# A minibinder on the helical face of FliS

The surface this binder covers on FliS, the flagellar export chaperone from Algiphilus, is a largely hydrophobic patch formed by several helices, with loops and charged side chains around its rim.

Target sequence: MSLAYAQAVNHYGQSGPLAHAAEQSPHQLIECLLAGALSRIAQARRALATGDASARGLHSSRVIDIIGYLDGILDPKAGGELTTRLRSLYDYCIRRIFEANTRQDDAAYQEVADLISEVKSAWDQLPSRMHAAEVSPS

Starting binder, 94 residues: EDFARYFGRGMDDETEAKRRFAQNYLAEELDRAFDEGASDEELLERAEEAAERFLEEHKDDGFTREMVERWLPGILFLILVDLFRRRRREEADD

This is the structural model for those sequences.
Amino acid sequence: MSLAYAQAVNHYGQSGPLAHAAEQSPHQLIECLLAGALSRIAQARRALATGDASARGLHSSRVIDIIGYLDGILDPKAGGELTTRLRSLYDYCIRRIFEANTRQDDAAYQEVADLISEVKSAWDQLPSRMHAAEVSPS
Amino acid sequence: EDFARYFGRGMDDETEAKRRFAQNYLAEELDRAFDEGASDEELLERAEEAAERFLEEHKDDGFTREMVERWLPGILFLILVDLFRRRRREEADD
Repeated sequence: MSLAYAQAVNHYGQSGPLAHAAEQSPHQLIECLLAGALSRIAQARRALATGDASARGLHSSRVIDIIGYLDGILDPKAGGELTTRLRSLYDYCIRRIFEANTRQDDAAYQEVADLISEVKSAWDQLPSRMHAAEVSPS
Repeated sequence: EDFARYFGRGMDDETEAKRRFAQNYLAEELDRAFDEGASDEELLERAEEAAERFLEEHKDDGFTREMVERWLPGILFLILVDLFRRRRREEADD
């Protein structure tokens, strides 16, 4: 269980009685995780630019946790070649963030941000009519 | 559990095979549309049209509208990631 996922769940765990009536559609949660990864990359890049190694490491670790969760929800048995390609992309991004942090390489952070942005663009393109479940889970 | 429907996690082998069959059908249509220069909006329109055609062609093969509509967001997401990455690489290689 990634820390970034636990932190996202904690945001919702503070809900009041009427808040979150539409609590955590799968589309919203994935959107938040992708946006969160991009935000953490931006924060790691700012920490790099200001020489704050502790913050850079923290934000880089959170990006790795988020991408690891996104990778973990995929089922390689069900998705065939396209799922395999996406899992390979996530693995590459994790390795690149680790390298970006250890080598203090801003271009590597930007590369991962660009790749995750492409994933988010595809996720955001899903029509809103597909956001709500029409079939209950068994 | 809700995430399983997007990505097929937790399905039995027969259902997994049906989802892969539907995914391959839609991927062929969208790959063709992409090669023809379809915009993002056109890709989505083609995906929905292809899903309707798929249902008509396979109505006697155990595919239901509910199954295809359940699978479509995850299938479309996976296809679009692949196509958007291809488009970016082609633009970078100019």

The binder lays helix 4 across the patch, while helices 1, 2 and 3 meet its margins. All structures and binding changes here are computational predictions, not experimental observations. Each candidate is built on the running best, initially the starting design, and compared with it.

## The rim along target S121 to A133

When F to K at position 84 is introduced into the running best, predicted binding improves. On binder helix 4, F84 lies against target S121, A122 and Q125. Lysine still rests on S121 and A122 and adds hydrogen bonds to S121 and Q125, which probably suits this polar edge better than a ring can. K84 is carried forward.

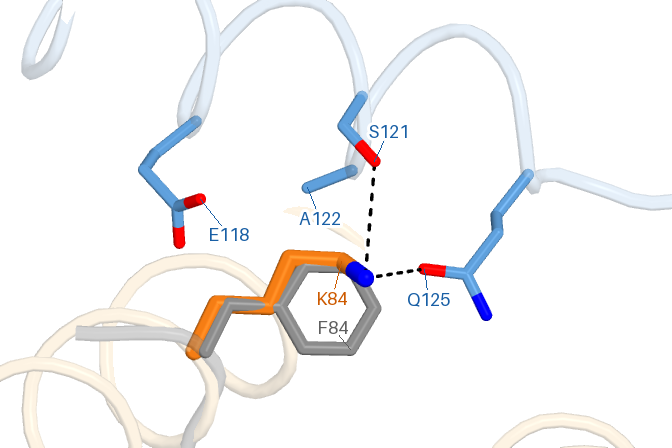
F to K at position 84, with the old side chain gray, the new one orange, and target E118, S121, A122 and Q125 blue. Dashes in these pictures mark polar contacts in a single prediction; the text counts only contacts that most of the models share.

With E to V at position 48 and I to V at position 79, computed binding comes out weaker than for the running best. On helix 3, binder E48 trades its salt bridge to target R129 for a nonpolar contact with A133. On helix 4, the shorter V79 hardly reaches target L82. Either loss could be responsible.

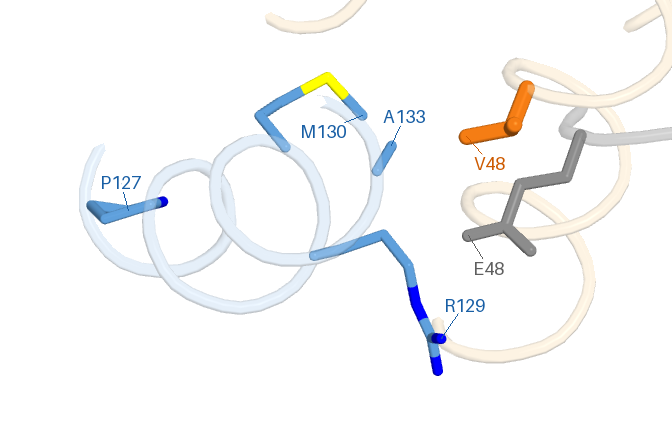
E to V at position 48, with target P127, R129, M130 and A133.

The candidate with E to K at position 48 and L to I at position 78 has a lower estimated affinity than the running best. Lysine puts a positive charge beside target R129, where there was a salt bridge. On helix 4, I78 keeps target L82 but exchanges L86 for T83. Repulsion is a plausible cause, though the altered packing may contribute.

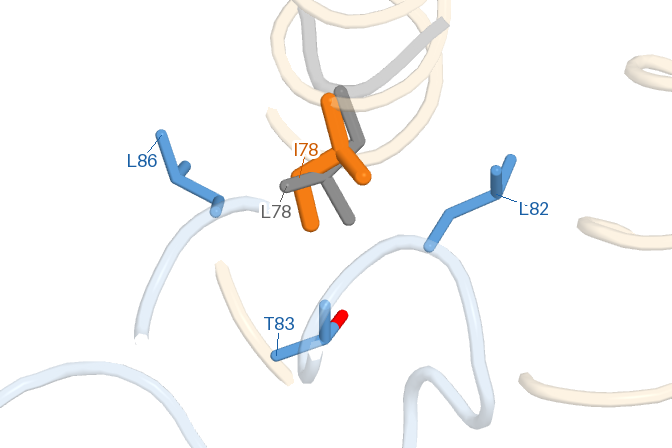
L to I at position 78, with target L82, T83 and L86.

Following M to W at position 11 and E to L at position 48, predicted affinity decreases. Binder M11, in a loop, only grazes target A78, and tryptophan finds no lasting partner. L48 gives up the bridge to target R129 and just brushes M130. That lost bridge is the common thread among the candidates replacing E48, although none isolates it. The running best keeps E48.

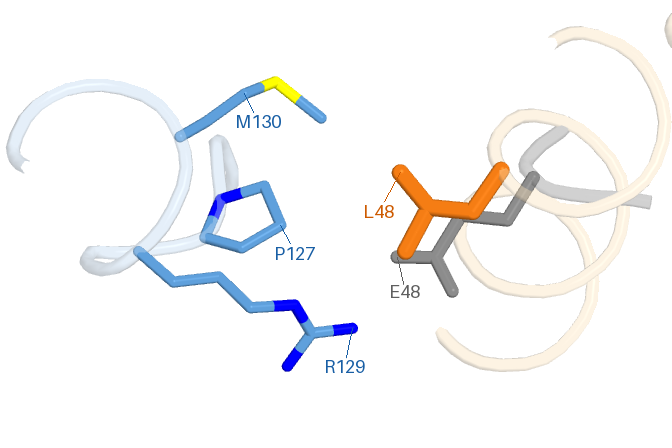
E to L at position 48, beside target P127, R129 and M130.

## The central patch and the target loop beside it

The predicted effect of F to M at position 77 with I to W at position 79 is strongly detrimental. Binder F77, on helix 4, sits among target L86, V119, A122, W123 and L126, while I79 meets target L82. This candidate cannot be placed reliably on the target, so there are no new contacts to interpret. Losing the ring at 77 or adding bulk at 79 might each spoil the fit.

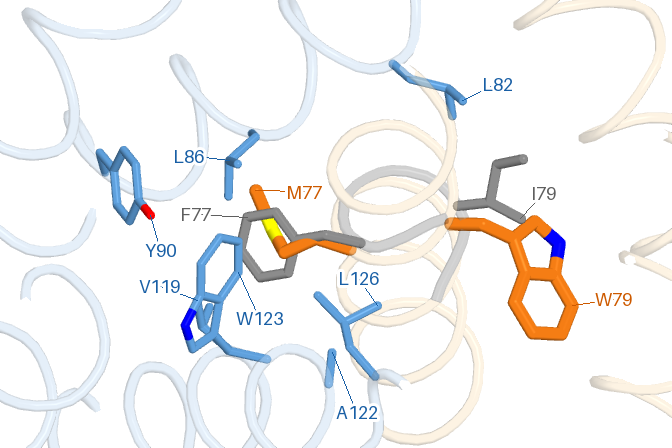
F to M at position 77 and I to W at position 79, laid onto the earlier design's pose, with target residues including L82, L86 and W123.

When R to F at position 20 is introduced, modelled binding weakens. From helix 2, binder R20 donates a hydrogen bond to the backbone of target K77 and leans on A78. Phenylalanine settles against target G80 instead. An exposed loop backbone offers polar partners, and the ring apparently cannot make up for the lost bond.

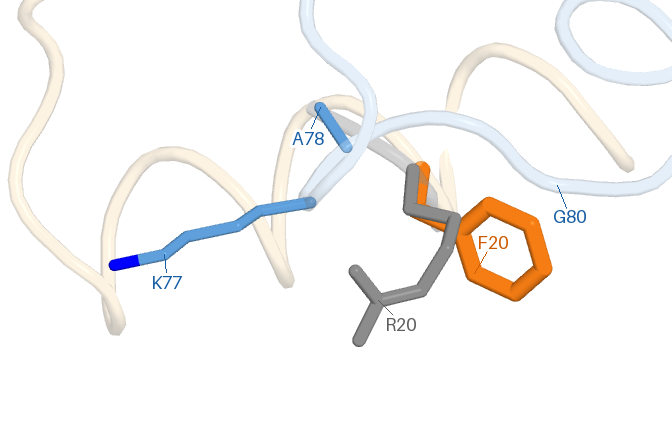
R to F at position 20, with target K77, A78 and G80.

With V to M at position 81, predicted binding comes out weaker than for the running best. Binder V81, on helix 4, touches target V119, and methionine reaches A122 as well. However, binder K84 loses its packing against target S121, as does binder R88 against target E118. The longer side chain seems to gain its contact at its neighbors' expense.

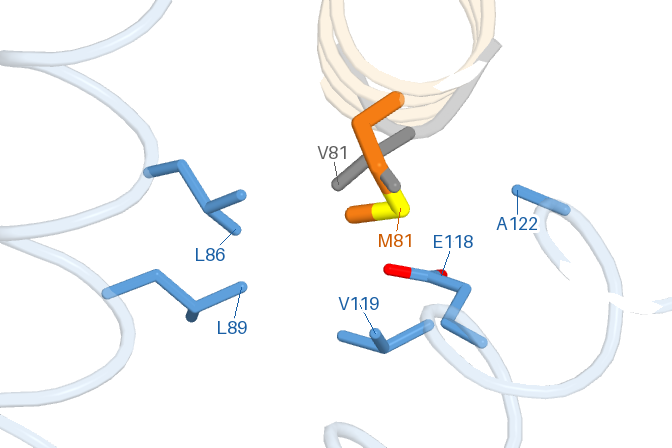
V to M at position 81, among target L86, L89, E118, V119 and A122.

For F to L at position 77, affinity is estimated to be far lower than that of the running best. Leucine retains target A122 and W123 but loses L86, V119 and L126. Since this replacement stands alone, it suggests that hydrophobicity is not enough here: the site appears to need the ring's breadth to span the target helices.

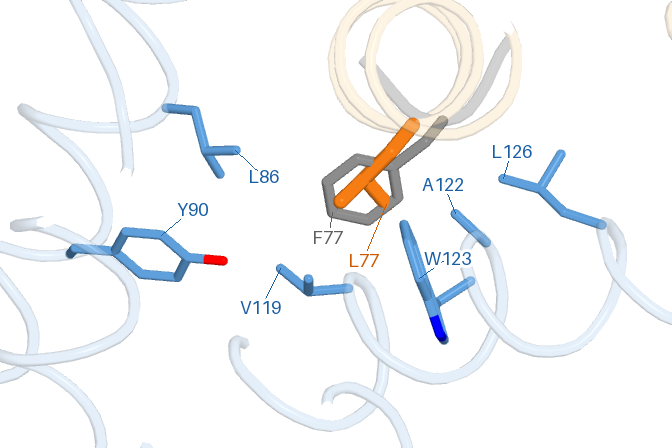
F to L at position 77, among target L86, Y90, V119, A122, W123 and L126.

Following E to R at position 16 and A to V at position 27, both on helix 2, predicted affinity increases. Binder E16 sits near the like charge of target D75. Arginine turns that into a salt bridge and stays against target K77 and A78, despite K77's positive charge. Position 27 only skims target L82 with either side chain. The charge reversal is thus the likelier explanation, though it is not tested alone. Both replacements are carried forward.

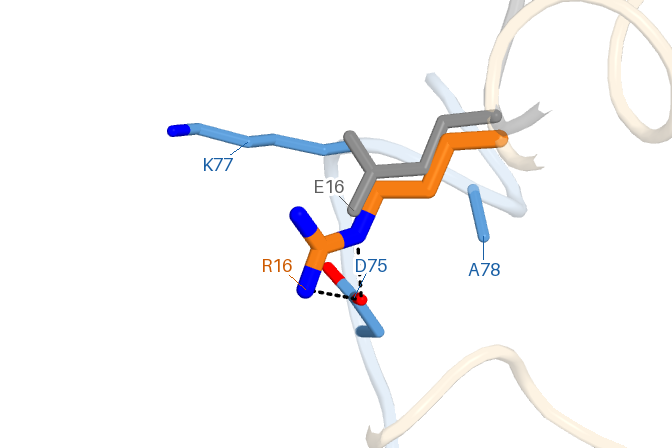
E to R at position 16, with target D75, K77 and A78.

## The helical flank around target R85 and L89

The computed effect of D to L at position 82 is severely detrimental. Binder D82, on helix 4, lies against target L82 and forms a salt bridge with target R85. Leucine cannot pair with that charge, which may explain the drop, but the candidate's modelled placement is too uncertain to show what leucine does instead.

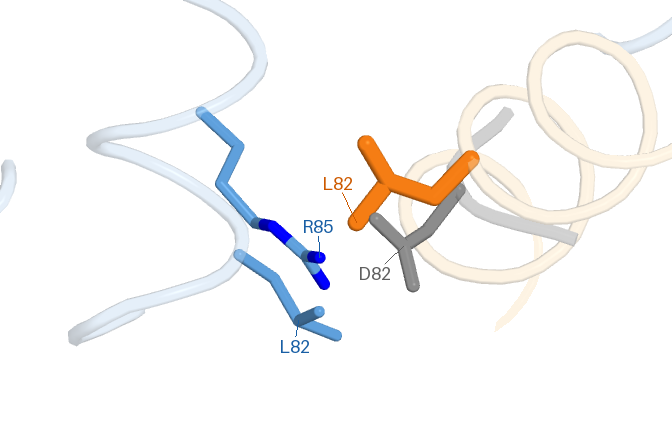
D to L at binder position 82, with target L82 and R85.

When R to M at position 85 is introduced, predicted binding improves. The binder's own R85, on helix 4, rests on target L89. Methionine keeps that contact and adds target E118, while binder R88 gains target L115 and gives up its salt bridge to E118. A flexible, uncharged chain plausibly sits more comfortably by these leucines. M85 joins the running best.

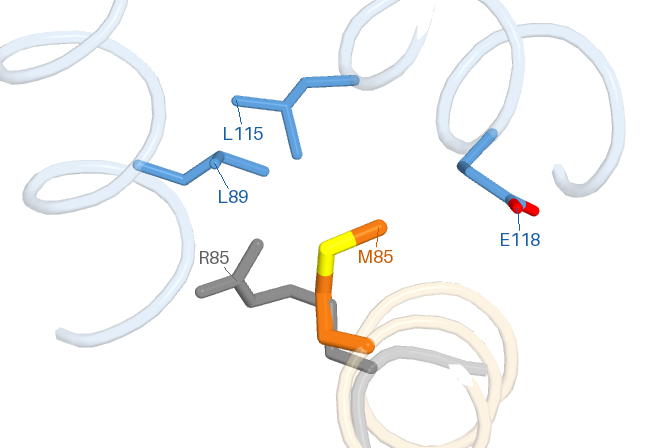
R to M at binder position 85, with target L89, L115 and E118.

With M to Y at position 85, modelled binding comes out weaker than for the running best. Tyrosine keeps target L89 and E118, reaches L115 and hydrogen bonds to its backbone. Binder R88 regains its bridge to E118 but leaves L115, and binder L80 loses target A122. The rigid ring may unsettle nearby packing, but these mixed changes do not clearly explain the result.

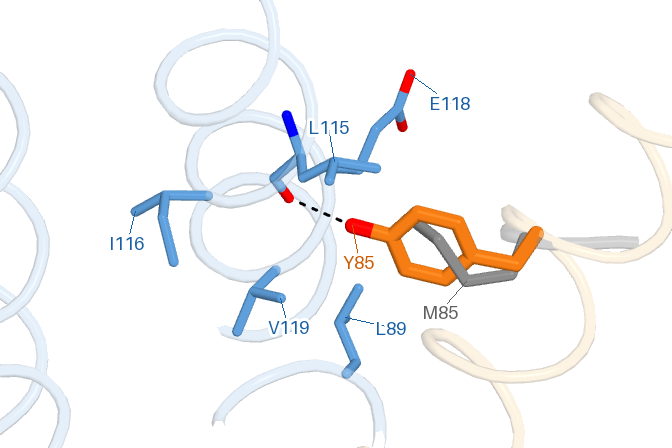
M to Y at position 85, with target L89, L115, I116, E118 and V119.

## The edge around target P26 and I73

For Y in place of R at position 9, affinity is estimated to be close to that of the running best. Binder R9, in the loop after helix 1, hydrogen bonds to the backbone of target G72 and lies along I73, L74 and D75. Tyrosine makes only glancing contact with I73 and D75. The contacts do not explain why that costs so little, and R9 stays.

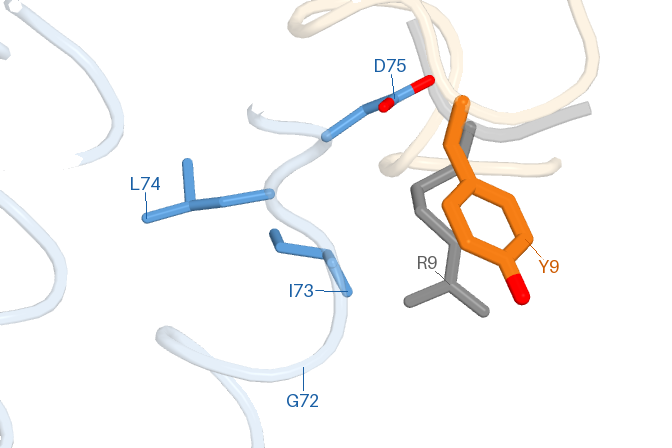
R to Y at position 9, with target G72, I73, L74 and D75.

Following F to M at position 3, predicted affinity is roughly maintained. On helix 1, binder F3 covers target P26, L29, I30, Y69 and I73. Methionine holds P26, L29 and I30, while binder Y6 gains a hydrogen bond to the backbone of target M130. This edge seems to tolerate a slimmer hydrophobic side chain, but the running best keeps F3.

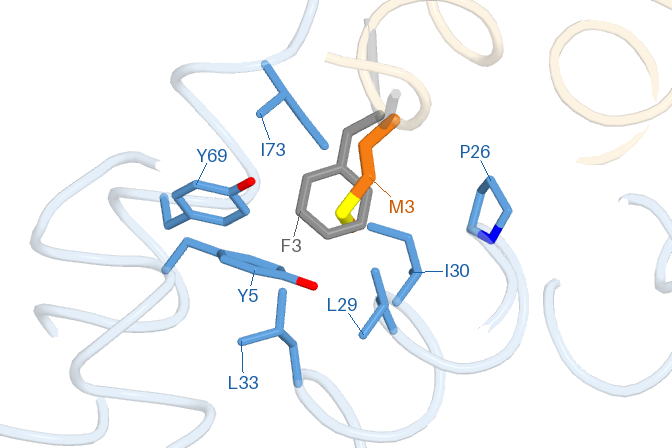
F to M at position 3, with target residues including P26, L29, I30, Y69 and I73.

## Around target W123 and its polar border

The predicted effect of P to V at position 73 with F to A at position 77 is strongly detrimental. On helix 4, V73 keeps proline's contact with target M130 and adds W123. A77 retains only target W123, losing L86, V119 and A122. Farther along, binder L80 loses target A122, and binder K84 its hydrogen bond to target Q125. Given the leucine result at 77, the missing ring is the probable cause, though a share for position 73 cannot be excluded.

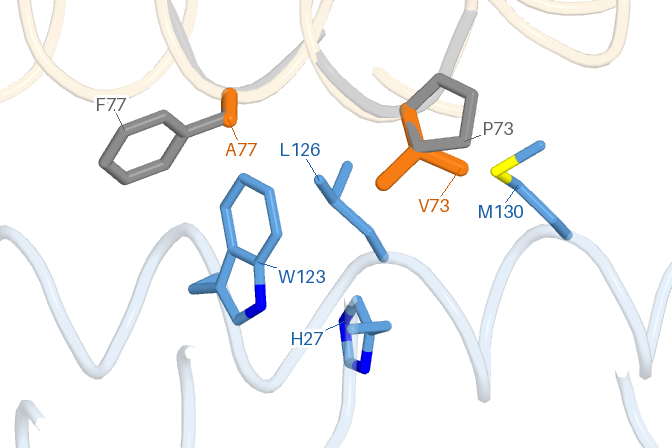
F to A at position 77 and P to V at position 73, with the old binder laid onto the new pose beside target H27, W123, L126 and M130.

When R to E at position 20 and K to R at position 84 are introduced, computed binding weakens. E20 loses the hydrogen bond to target K77 and scarcely meets G80, and binder R19 lets go of the backbone of target A78. R84 preserves lysine's hydrogen bonds and adds a salt bridge to target E118. The losses at the loop look more likely to blame, as with phenylalanine at 20, but R84 is not assessed separately.

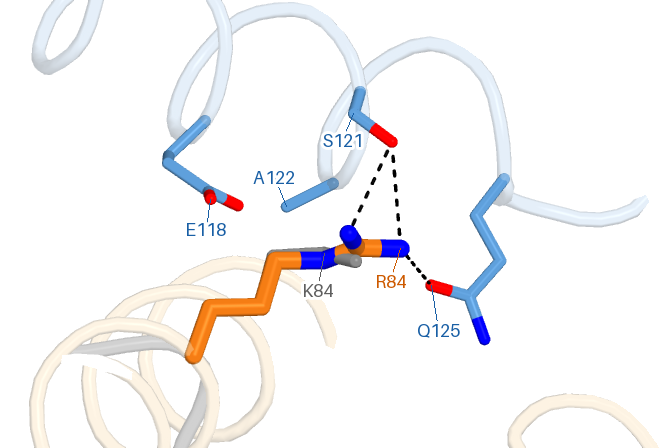
K to R at position 84, with target E118, S121, A122 and Q125.

## The interface as a whole

The best design overall carries E to R at position 16, A to V at position 27, F to K at position 84 and R to M at position 85. It is predicted to bind far better than the start, and its interface is modelled with confidence.

Final sequence: EDFARYFGRGMDDETRAKRRFAQNYLVEELDRAFDEGASDEELLERAEEAAERFLEEHKDDGFTREMVERWLPGILFLILVDLKMRRRREEADD

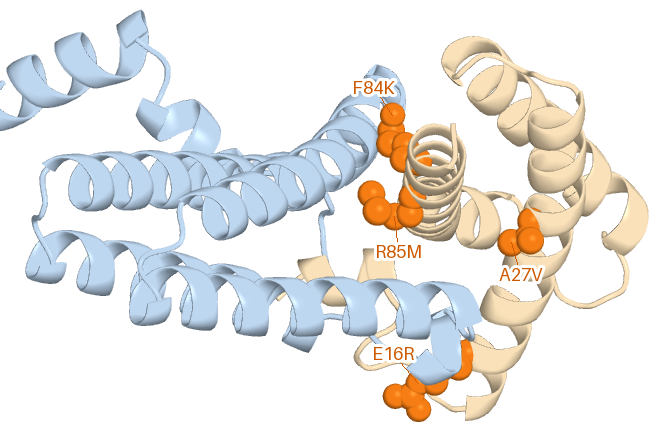
The final complex, with the target pale blue, the binder pale orange and the side chains that differ from the start as orange spheres.

The predictions favor a binder anchored by helix 4, with a broad aromatic ring at 77 against target L86, V119, A122 and W123, a compact valine at 81, and an acid at 82 facing target R85. At binder position 85, flexible, nonpolar methionine is preferred to arginine or tyrosine.

Around the rim they favor polar complements: lysine at 84 for target S121 and Q125, and a long hydrogen bond donor at 20 for the loop backbone. Paired replacements suggest, less firmly, a positive charge at 16 near target D75 and an acid at 48 near target R129. Binder positions 3 and 9 tolerate the replacements tried. The changes to avoid are shrinking 77, enlarging 81, putting a hydrophobic residue at 82 and removing the donor at 20.